# Mutating a minibinder against thioredoxin

The target was thioredoxin from a Lentisphaerota bacterium.

Target sequence: MASIKEWDVKSFEEATASGVALVDFFAVWCGPCKMMMSVLEEAVAEFDESQVKVGKINIDECRELAVQYGIRTIPTFILFKDGQVADKLIGVQSRKALTNMIAGALE

Starting binder sequence: PSEDELYAMIFSKALRVYKILKDIIKNSDNEEKKRKAKEILKDFQNIPIEDLSLKFVNRFLRLVEELKNQ

In silico complex, binder last:
Amino acid sequence: MASIKEWDVKSFEEATASGVALVDFFAVWCGPCKMMMSVLEEAVAEFDESQVKVGKINIDECRELAVQYGIRTIPTFILFKDGQVADKLIGVQSRKALTNMIAGALE
Amino acid sequence: PSEDELYAMIFSKALRVYKILKDIIKNSDNEEKKRKAKEILKDFQNIPIEDLSLKFVNRFLRLVEELKNQ
């Protein structure tokens, strides 16, 4: 069962370098981000850790990543496949949108 | 000022609002001050992100700085 890990710049780079990885960009002051954490937990529970690596990035602690990926709205979900951005969802999302995003990358 | 600088400023000020409120809630001996801080934090965290602007965050920053100094 996949779980959500908090990443720093190094672990983000390691996790997204290959395979399928989903990144949740958030901030502690963001109410919608907290709500979406529960939704994301439900969505990723449908997948195994061998299928997808899931992490979250605190934009206030990892500002260089927030700048690099142009984060102007939070939460923002970026899917990586084989080291490259494959999909992006901005703002509040349904559990189904998140599971479809992951499932699409796994086929 | 670029858009990247604008959003960095908004996000930085949002963090400051949050930190001031959390500090009051955790460390103040004034129960009324703590109650007000909890109410402001709830309001701030419930702002839709698309509505979070420099104007809104500056308004909250002024509010929490005034509360801090009471």
């Amino acid at each position: 069962m996949a779980s959500i890990k908090e990443w720093d710049v190094k672990s983000f780079e390691e996790a997204t370098a290959s395979g399928v990885a989903l990144v949740d960009f958030f901030a502690v002051w963001c109410g919608p981000c907290k709500m979406m954490m529960s939704v994301l937990e439900e969505a990723v529970a449908e997948f195994d850790e061998s299928q997808v690596k899931v992490g979250k990035i605190n934009i206030d602690e990892c500002r260089e990543l927030a700048v690099q990926y142009g984060i102007r709205t939070i939460p923002t979900f970026i899917l990586f496949k084989d080291g490259q951005v494959a999909d992006k969802l901005i703002g509040v999302q349904s559990r189904k949108a998140l599971t479809n995003m992951i499932a699409g990358a796994l086929e | 000022p670029s858009e990247d600088e604008l959003y960095a400023m908004i996000f930085s000020k949002a963090l400051r609002v949050y930190k001031i409120l959390k500090d009051i809630i955790k460390n103040s001996d004034n129960e009324e001050k703590k109650r007000k801080a909890k109410e402001i934090l709830k309001d701030f965290q419930n702002i839709p992100i698309e509505d979070l602007s420099l104007k809104f965050v500056n308004r909250f920053l002024r509010l929490v700085e005034e509360l801090k100094n009471q």

All structures and binding outcomes here were computed, and none was measured in an assay.

## Trp for Phe11, Gly for Tyr18, Asn for Gln45, Leu for Ile49

Flagging tryptophan in place of the binder's Phe11, glycine in place of Tyr18, asparagine in place of Gln45 and leucine in place of Ile49: predicted binding was far looser than for the starting design, which remained the incumbent. The original residues had touched the target's Val28 to Gly31, Ile59 and Arg72 to Ile74. The candidate could not be placed reliably, and no single mutation could be blamed.

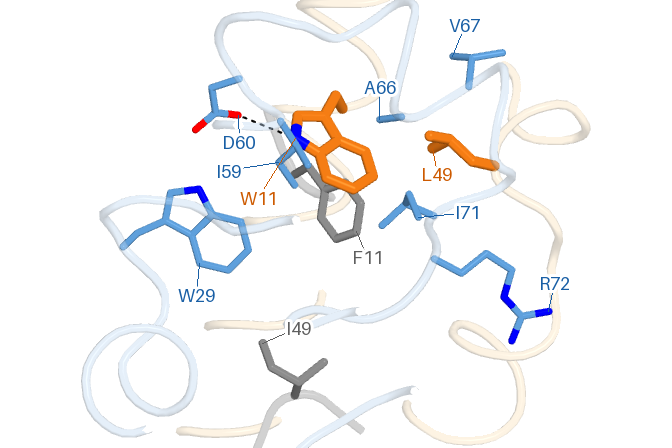
Tryptophan in place of Phe11 and leucine in place of Ile49, with old side chains gray, new ones orange and target residues, including Trp29, Ile59 and Arg72, blue. In every panel, a dashed line is a polar contact in that particular model; the text goes by what most predictions agree on, which may be fewer bonds.

## Arg for Phe11

As a result of arginine in place of Phe11, predicted affinity decreased sharply. From the binder's first helix, phenylalanine had rested against target Trp29, Ile59 and Arg72, whereas arginine gave no dependable complex. A positive charge probably suited neither the hydrophobic surface nor the neighbouring target arginine.

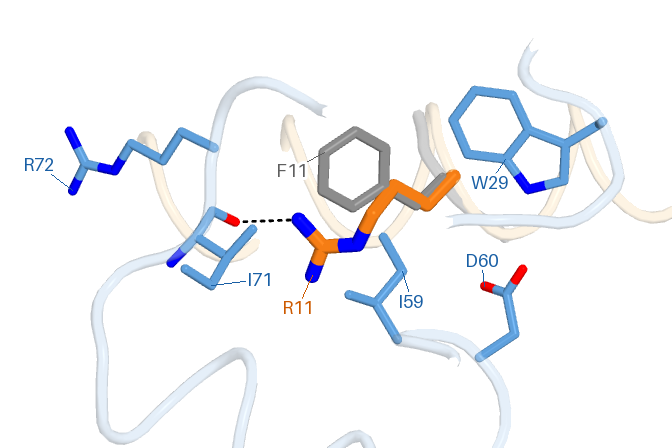
Arginine in place of Phe11, near target Trp29, Ile59 and Arg72.

## Lys for Glu3, Ser for Asp4, Phe for Tyr18, Leu for Ile49

Note on lysine in place of Glu3, serine in place of Asp4, phenylalanine in place of Tyr18 and leucine in place of Ile49: modelled binding went down steeply. The binder's position became uncertain. Both acidic residues had formed salt bridges with target Arg72, which lysine might repel, but that effect could not be separated from the other mutations.

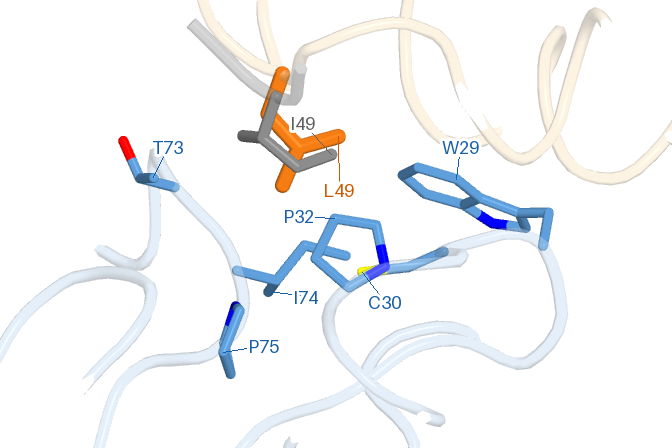
Leucine in place of Ile49, near target Cys30, Thr73 and Ile74.

## Asn for Gln45

Flagging asparagine in place of Gln45: the candidate was predicted to bind far more loosely than the incumbent. In the second helix, glutamine had hydrogen-bonded to the backbone of target Val28, while its own backbone bonded to that of target Gly31. Asparagine yielded no trustworthy arrangement, perhaps because its side chain, one carbon shorter, could not reach the target.

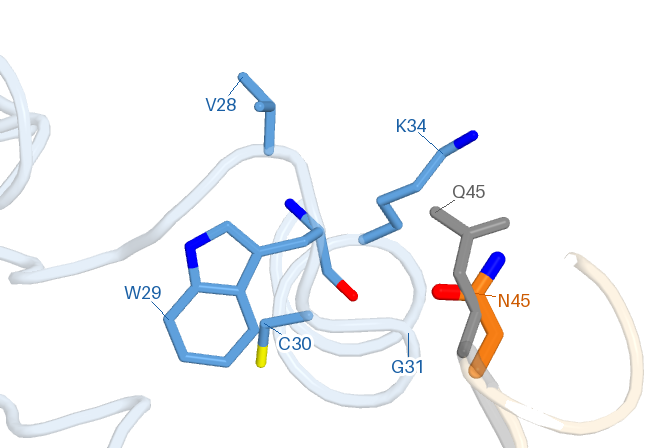
Asparagine in place of Gln45, laid onto the earlier design's pose near target Val28 and Gly31.

## Tyr for Ala14, Arg for Leu15, Ser for Tyr18, Leu for Gln45

As a result of tyrosine in place of Ala14, arginine in place of Leu15, serine in place of Tyr18 and leucine in place of Gln45, computed affinity decreased greatly. Binder Ala14, Leu15 and Tyr18 had all lain against target Trp29. Reshaping that surface plausibly spoiled the fit, although no reliable structure emerged to show how.

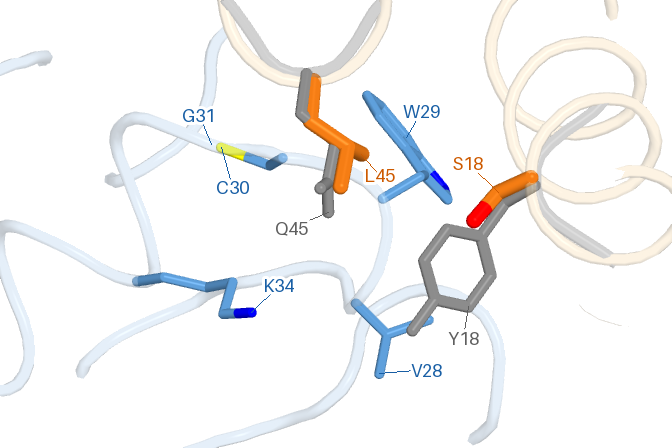
Leucine in place of Gln45 and serine in place of Tyr18, overlaid on the earlier pose near target Val28, Trp29 and Gly31.

## Thr for Ile49

Note on threonine in place of Ile49: predicted binding went up greatly. In a binder loop, isoleucine had touched target Cys30, Thr73 and Ile74. Threonine sat against target Trp29 and Ile74 and hydrogen-bonded to the Ile74 backbone. Branched like isoleucine but smaller and bearing a hydroxyl, it probably satisfied an exposed backbone group while preserving close packing. Binder Asp4 lost its salt bridge to target Arg72, yet this candidate became the incumbent.

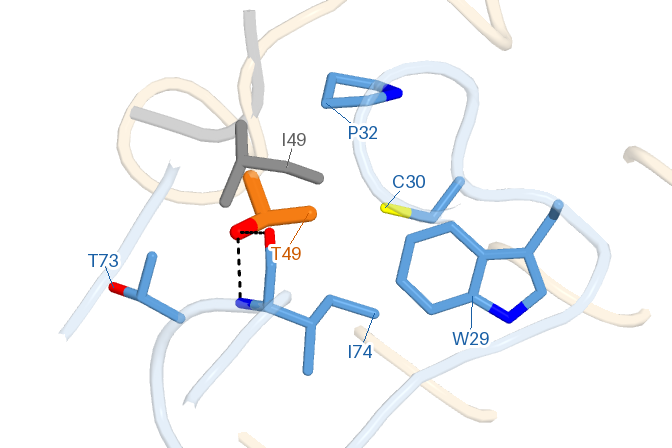
Threonine in place of Ile49, near target Trp29, Thr73 and Ile74.

## Asp for Glu50

Flagging aspartate in place of Glu50: modelled binding was looser than the incumbent's, so glutamate stayed. Either side chain at this loop position only grazed target Thr73, and the contacts did not explain the loss.

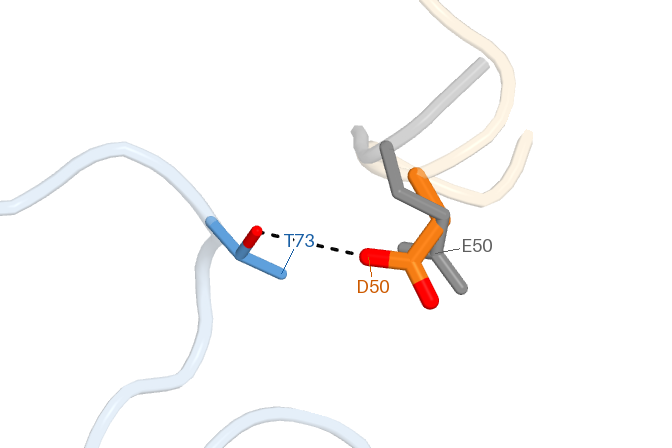
Aspartate in place of Glu50, beside target Thr73.

## Asp for Lys42

With aspartate in place of Lys42, predicted affinity roughly held. Neither residue made lasting contact with the target from this spot in the second helix. The salt bridge from binder Asp4 to target Arg72 returned without evident benefit, and the mutation was not kept.

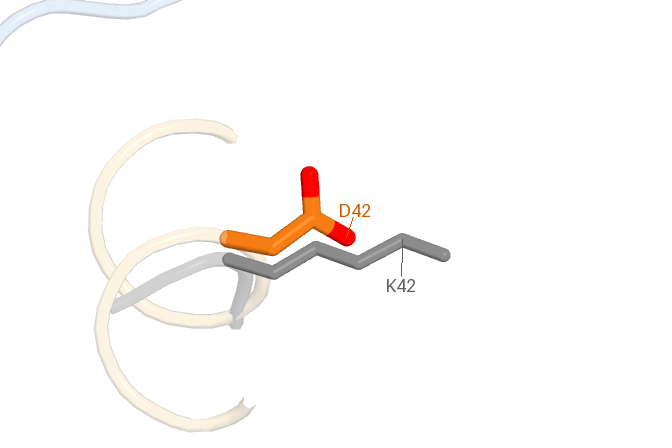
Aspartate in place of Lys42, with no target residue close enough to draw.

## Trp for Tyr7, Asn for Leu15, Ile for Gln45, Val for Leu52

Note on tryptophan in place of Tyr7, asparagine in place of Leu15, isoleucine in place of Gln45 and valine in place of Leu52: computed binding went down sharply. Tyrosine had leaned on target Arg72, and both leucines on target Trp29. No convincing complex remained. Thinner packing around Trp29 or loss of glutamine's hydrogen bond could have contributed.

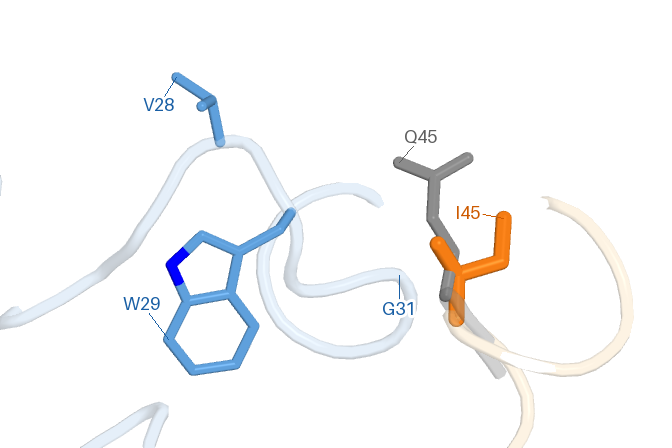
Isoleucine in place of Gln45, laid onto the earlier pose near target Val28, Trp29 and Gly31.

## Tyr for Phe11

Flagging tyrosine in place of Phe11: predicted binding was much looser than the incumbent's. The ring still met target Trp29 and Ile59, but exchanged packing against target Arg72 for a hydrogen bond to its backbone. That bond may not have repaid the cost of stripping water from the hydroxyl and fitting it into a snug site.

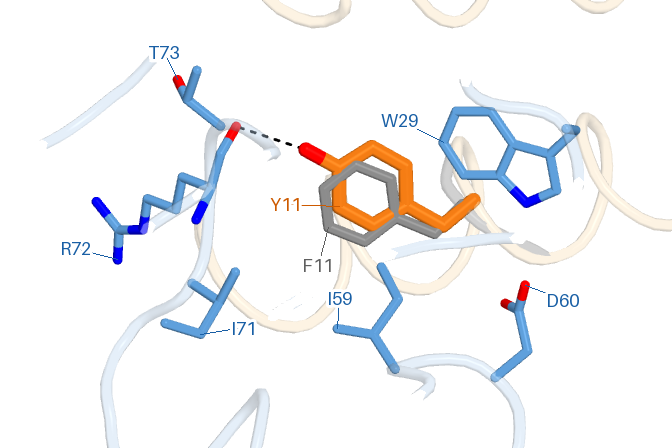
Tyrosine in place of Phe11, near target Trp29, Ile59 and Arg72.

## Val for Ala14

As a result of valine in place of Ala14, modelled affinity decreased steeply. Alanine's methyl group had sat directly against target Trp29, and with valine the binder found no clear placement. The branched side chain probably crowded the tryptophan ring.

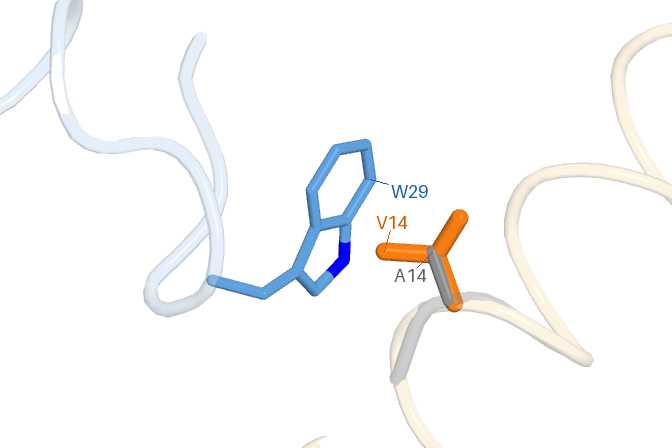
Valine in place of Ala14, overlaid on the earlier pose beside target Trp29.

## Phe for Asn46

Note on phenylalanine in place of Asn46: predicted binding stayed about level. From the second helix, asparagine had only brushed target Gly31, whereas phenylalanine covered target Gly31, Pro32 and Met35. The added contact brought no clear advantage, and the incumbent stood.

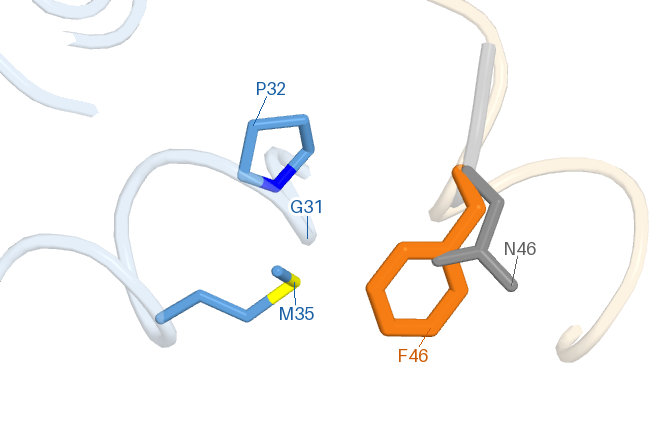
Phenylalanine in place of Asn46, near target Gly31, Pro32 and Met35.

## Met for Gln45

Flagging methionine in place of Gln45: computed binding was tighter than the incumbent's. The hydrogen bond to target Val28 disappeared, but the backbone bond to target Gly31 survived, and methionine lay against target Trp29 and Lys34. Given the earlier loss with asparagine, a long, flexible side chain seemed to matter more than an amide. Met45 joined Thr49 in the new incumbent.

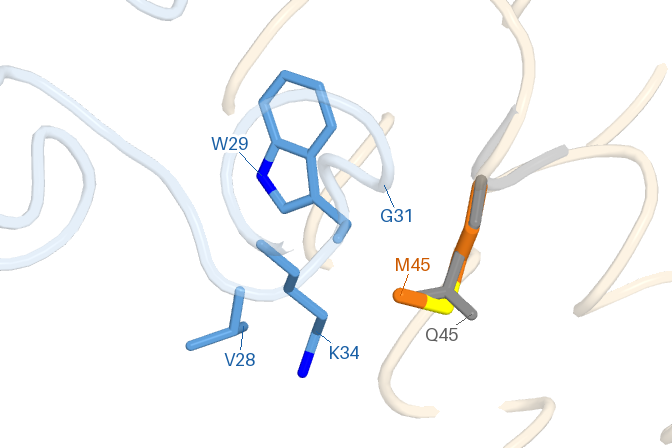
Methionine in place of Gln45, near target Trp29, Gly31 and Lys34.

## Ala for Tyr7, Gln for Ala8, His for Leu15, Arg for Lys68

As a result of alanine in place of Tyr7, glutamine in place of Ala8, histidine in place of Leu15 and arginine in place of Lys68, predicted affinity increased. Binder Ala8 had scarcely reached target Arg63, while glutamine met target Val67 and hydrogen-bonded to the backbone of target Ile71. Binder Ala7 retained contact with target Arg72, as did His15 with target Trp29 and Asp60. Position 68, in the third helix, had no stable target contact before or after.

Elsewhere, binder Phe11 gained contact with target Ile71, and binder Leu52 eased off target Trp29. Glutamine's new bond was a plausible contributor, but no mutation was isolated. All four passed into the new incumbent.

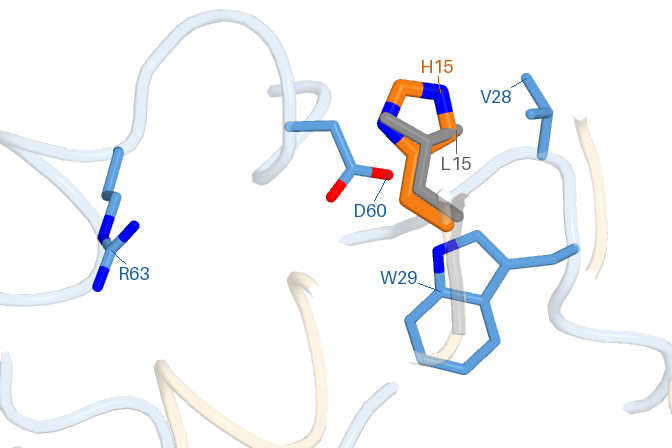
Histidine in place of Leu15, near target Trp29, Asp60 and Arg63.

## His for Ala14

Note on histidine in place of Ala14: modelled binding went down greatly. Alanine's close fit against target Trp29 gave way to an unresolved interface. As with valine, the likely cause was too little room for a larger side chain.

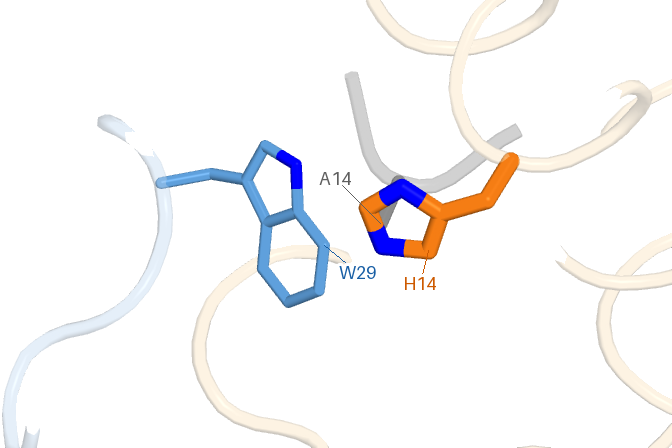
Histidine in place of Ala14, beside target Trp29.

## Tyr for Phe11, revisited

Flagging tyrosine in place of Phe11, now in the updated incumbent: predicted binding was far looser. Tyrosine kept contact with target Trp29, Ile59 and Arg72 and bonded to the backbones of target Arg72 and Thr73, but lost target Ile71. Binder Leu52 regained its packing against target Trp29. In both backgrounds, added hydrogen bonding apparently failed to offset the cost of accommodating the hydroxyl.

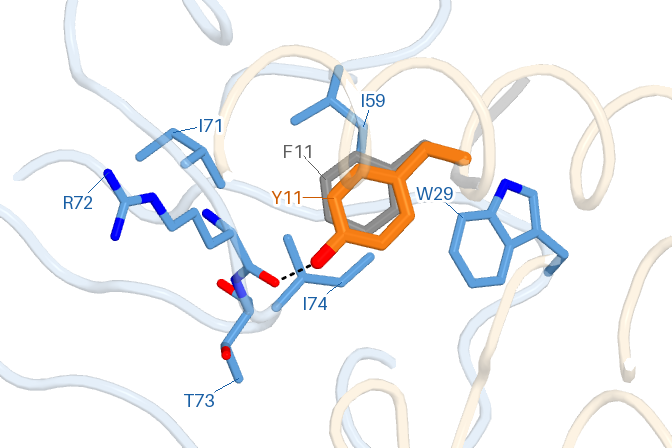
Tyrosine in place of Phe11, near target Trp29, Ile71, Arg72 and Thr73.

## Tyr for Asp4, Glu for Ala7, Ala for Gln8, Met for Leu52

As a result of tyrosine in place of Asp4, glutamate in place of Ala7, alanine in place of Gln8 and methionine in place of Leu52, computed affinity decreased sharply. In the incumbent, Asp4 had formed a salt bridge with target Arg72, and Gln8 had engaged target Val67 and Ile71. Removing those side chains may have hurt, but the candidate's placement was too uncertain to separate the effects.

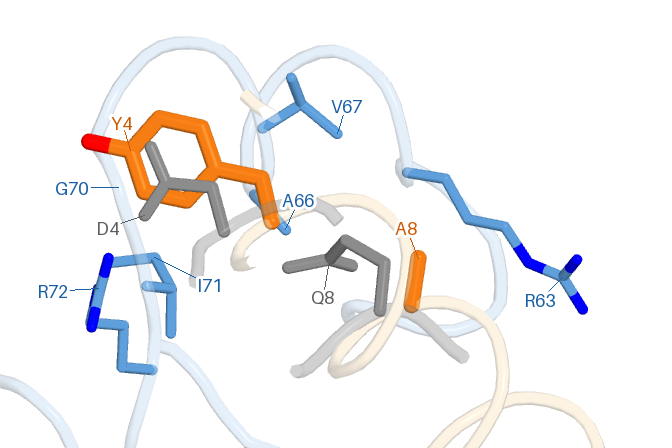
Tyrosine in place of Asp4 and alanine in place of Gln8, near target Val67, Ile71 and Arg72.

## Trp for His15

Note on tryptophan in place of His15: predicted binding stayed essentially put. Tryptophan preserved the contacts with target Trp29 and Asp60 and also reached target Val28. Unlike binder position 14, this site appeared to have room for bulk, though it did not reward it. Histidine was retained.

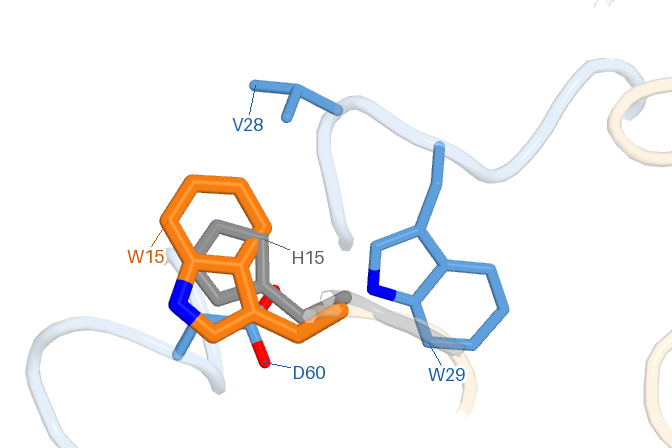
Tryptophan in place of His15, near target Val28, Trp29 and Asp60.

## Asn for Glu3, Glu for Asp4, Leu for Phe11, Arg for Tyr18

Flagging asparagine in place of Glu3, glutamate in place of Asp4, leucine in place of Phe11 and arginine in place of Tyr18: modelled binding was far looser than the incumbent's. The original acids had paired with target Arg72, and both rings had touched target Trp29. No credible complex emerged. Lost aromatic packing was a possible cause, confounded by the altered charges.

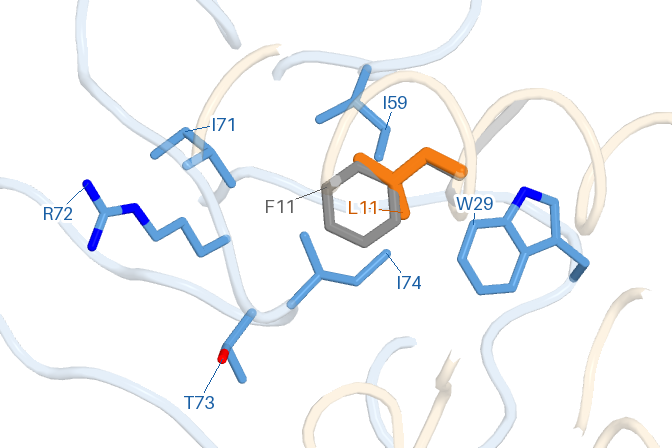
Leucine in place of Phe11, laid onto the earlier pose near target Trp29, Ile59 and Ile71.

## The final design

The best design overall carried alanine in place of Tyr7, glutamine in place of Ala8, histidine in place of Leu15, methionine in place of Gln45, threonine in place of Ile49 and arginine in place of Lys68. It was predicted to bind far better than the start, with a confidently modelled interface.

Final binder sequence: PSEDELAQMIFSKAHRVYKILKDIIKNSDNEEKKRKAKEILKDFMNIPTEDLSLKFVNRFLRLVEELRNQ

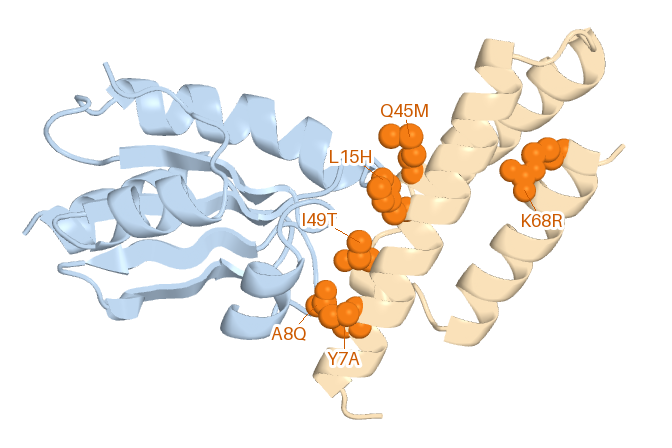
The whole final complex, with the target pale blue, the binder pale orange and side chains that differ from the start as orange spheres.

## What this target wanted from a binder

The predictions favored a binder that surrounded target Trp29, here with Phe11, Ala14, His15, Tyr18, Met45 and Thr49. Single mutations supported a nonpolar aromatic ring at binder position 11, a very small residue at 14, a long, flexible hydrophobic chain at 45, and a small hydroxyl-bearing residue at 49 that could bond to the backbone of target Ile74. Positions 15 and 46 tolerated larger aromatic residues without clear gain.

Support was less direct for the binder's Tyr18, for Gln8 reaching the backbone of target Ile71, and for acids at 3 and 4 facing target Arg72, since these changed only in groups.

The predictions disfavored arginine or tyrosine at binder position 11, added bulk at 14, and shortened side chains at 45 and 50. Extra contacts alone were not enough: a hydroxyl bonding to the target's backbone accompanied a large predicted gain at position 49 and a large predicted loss at position 11.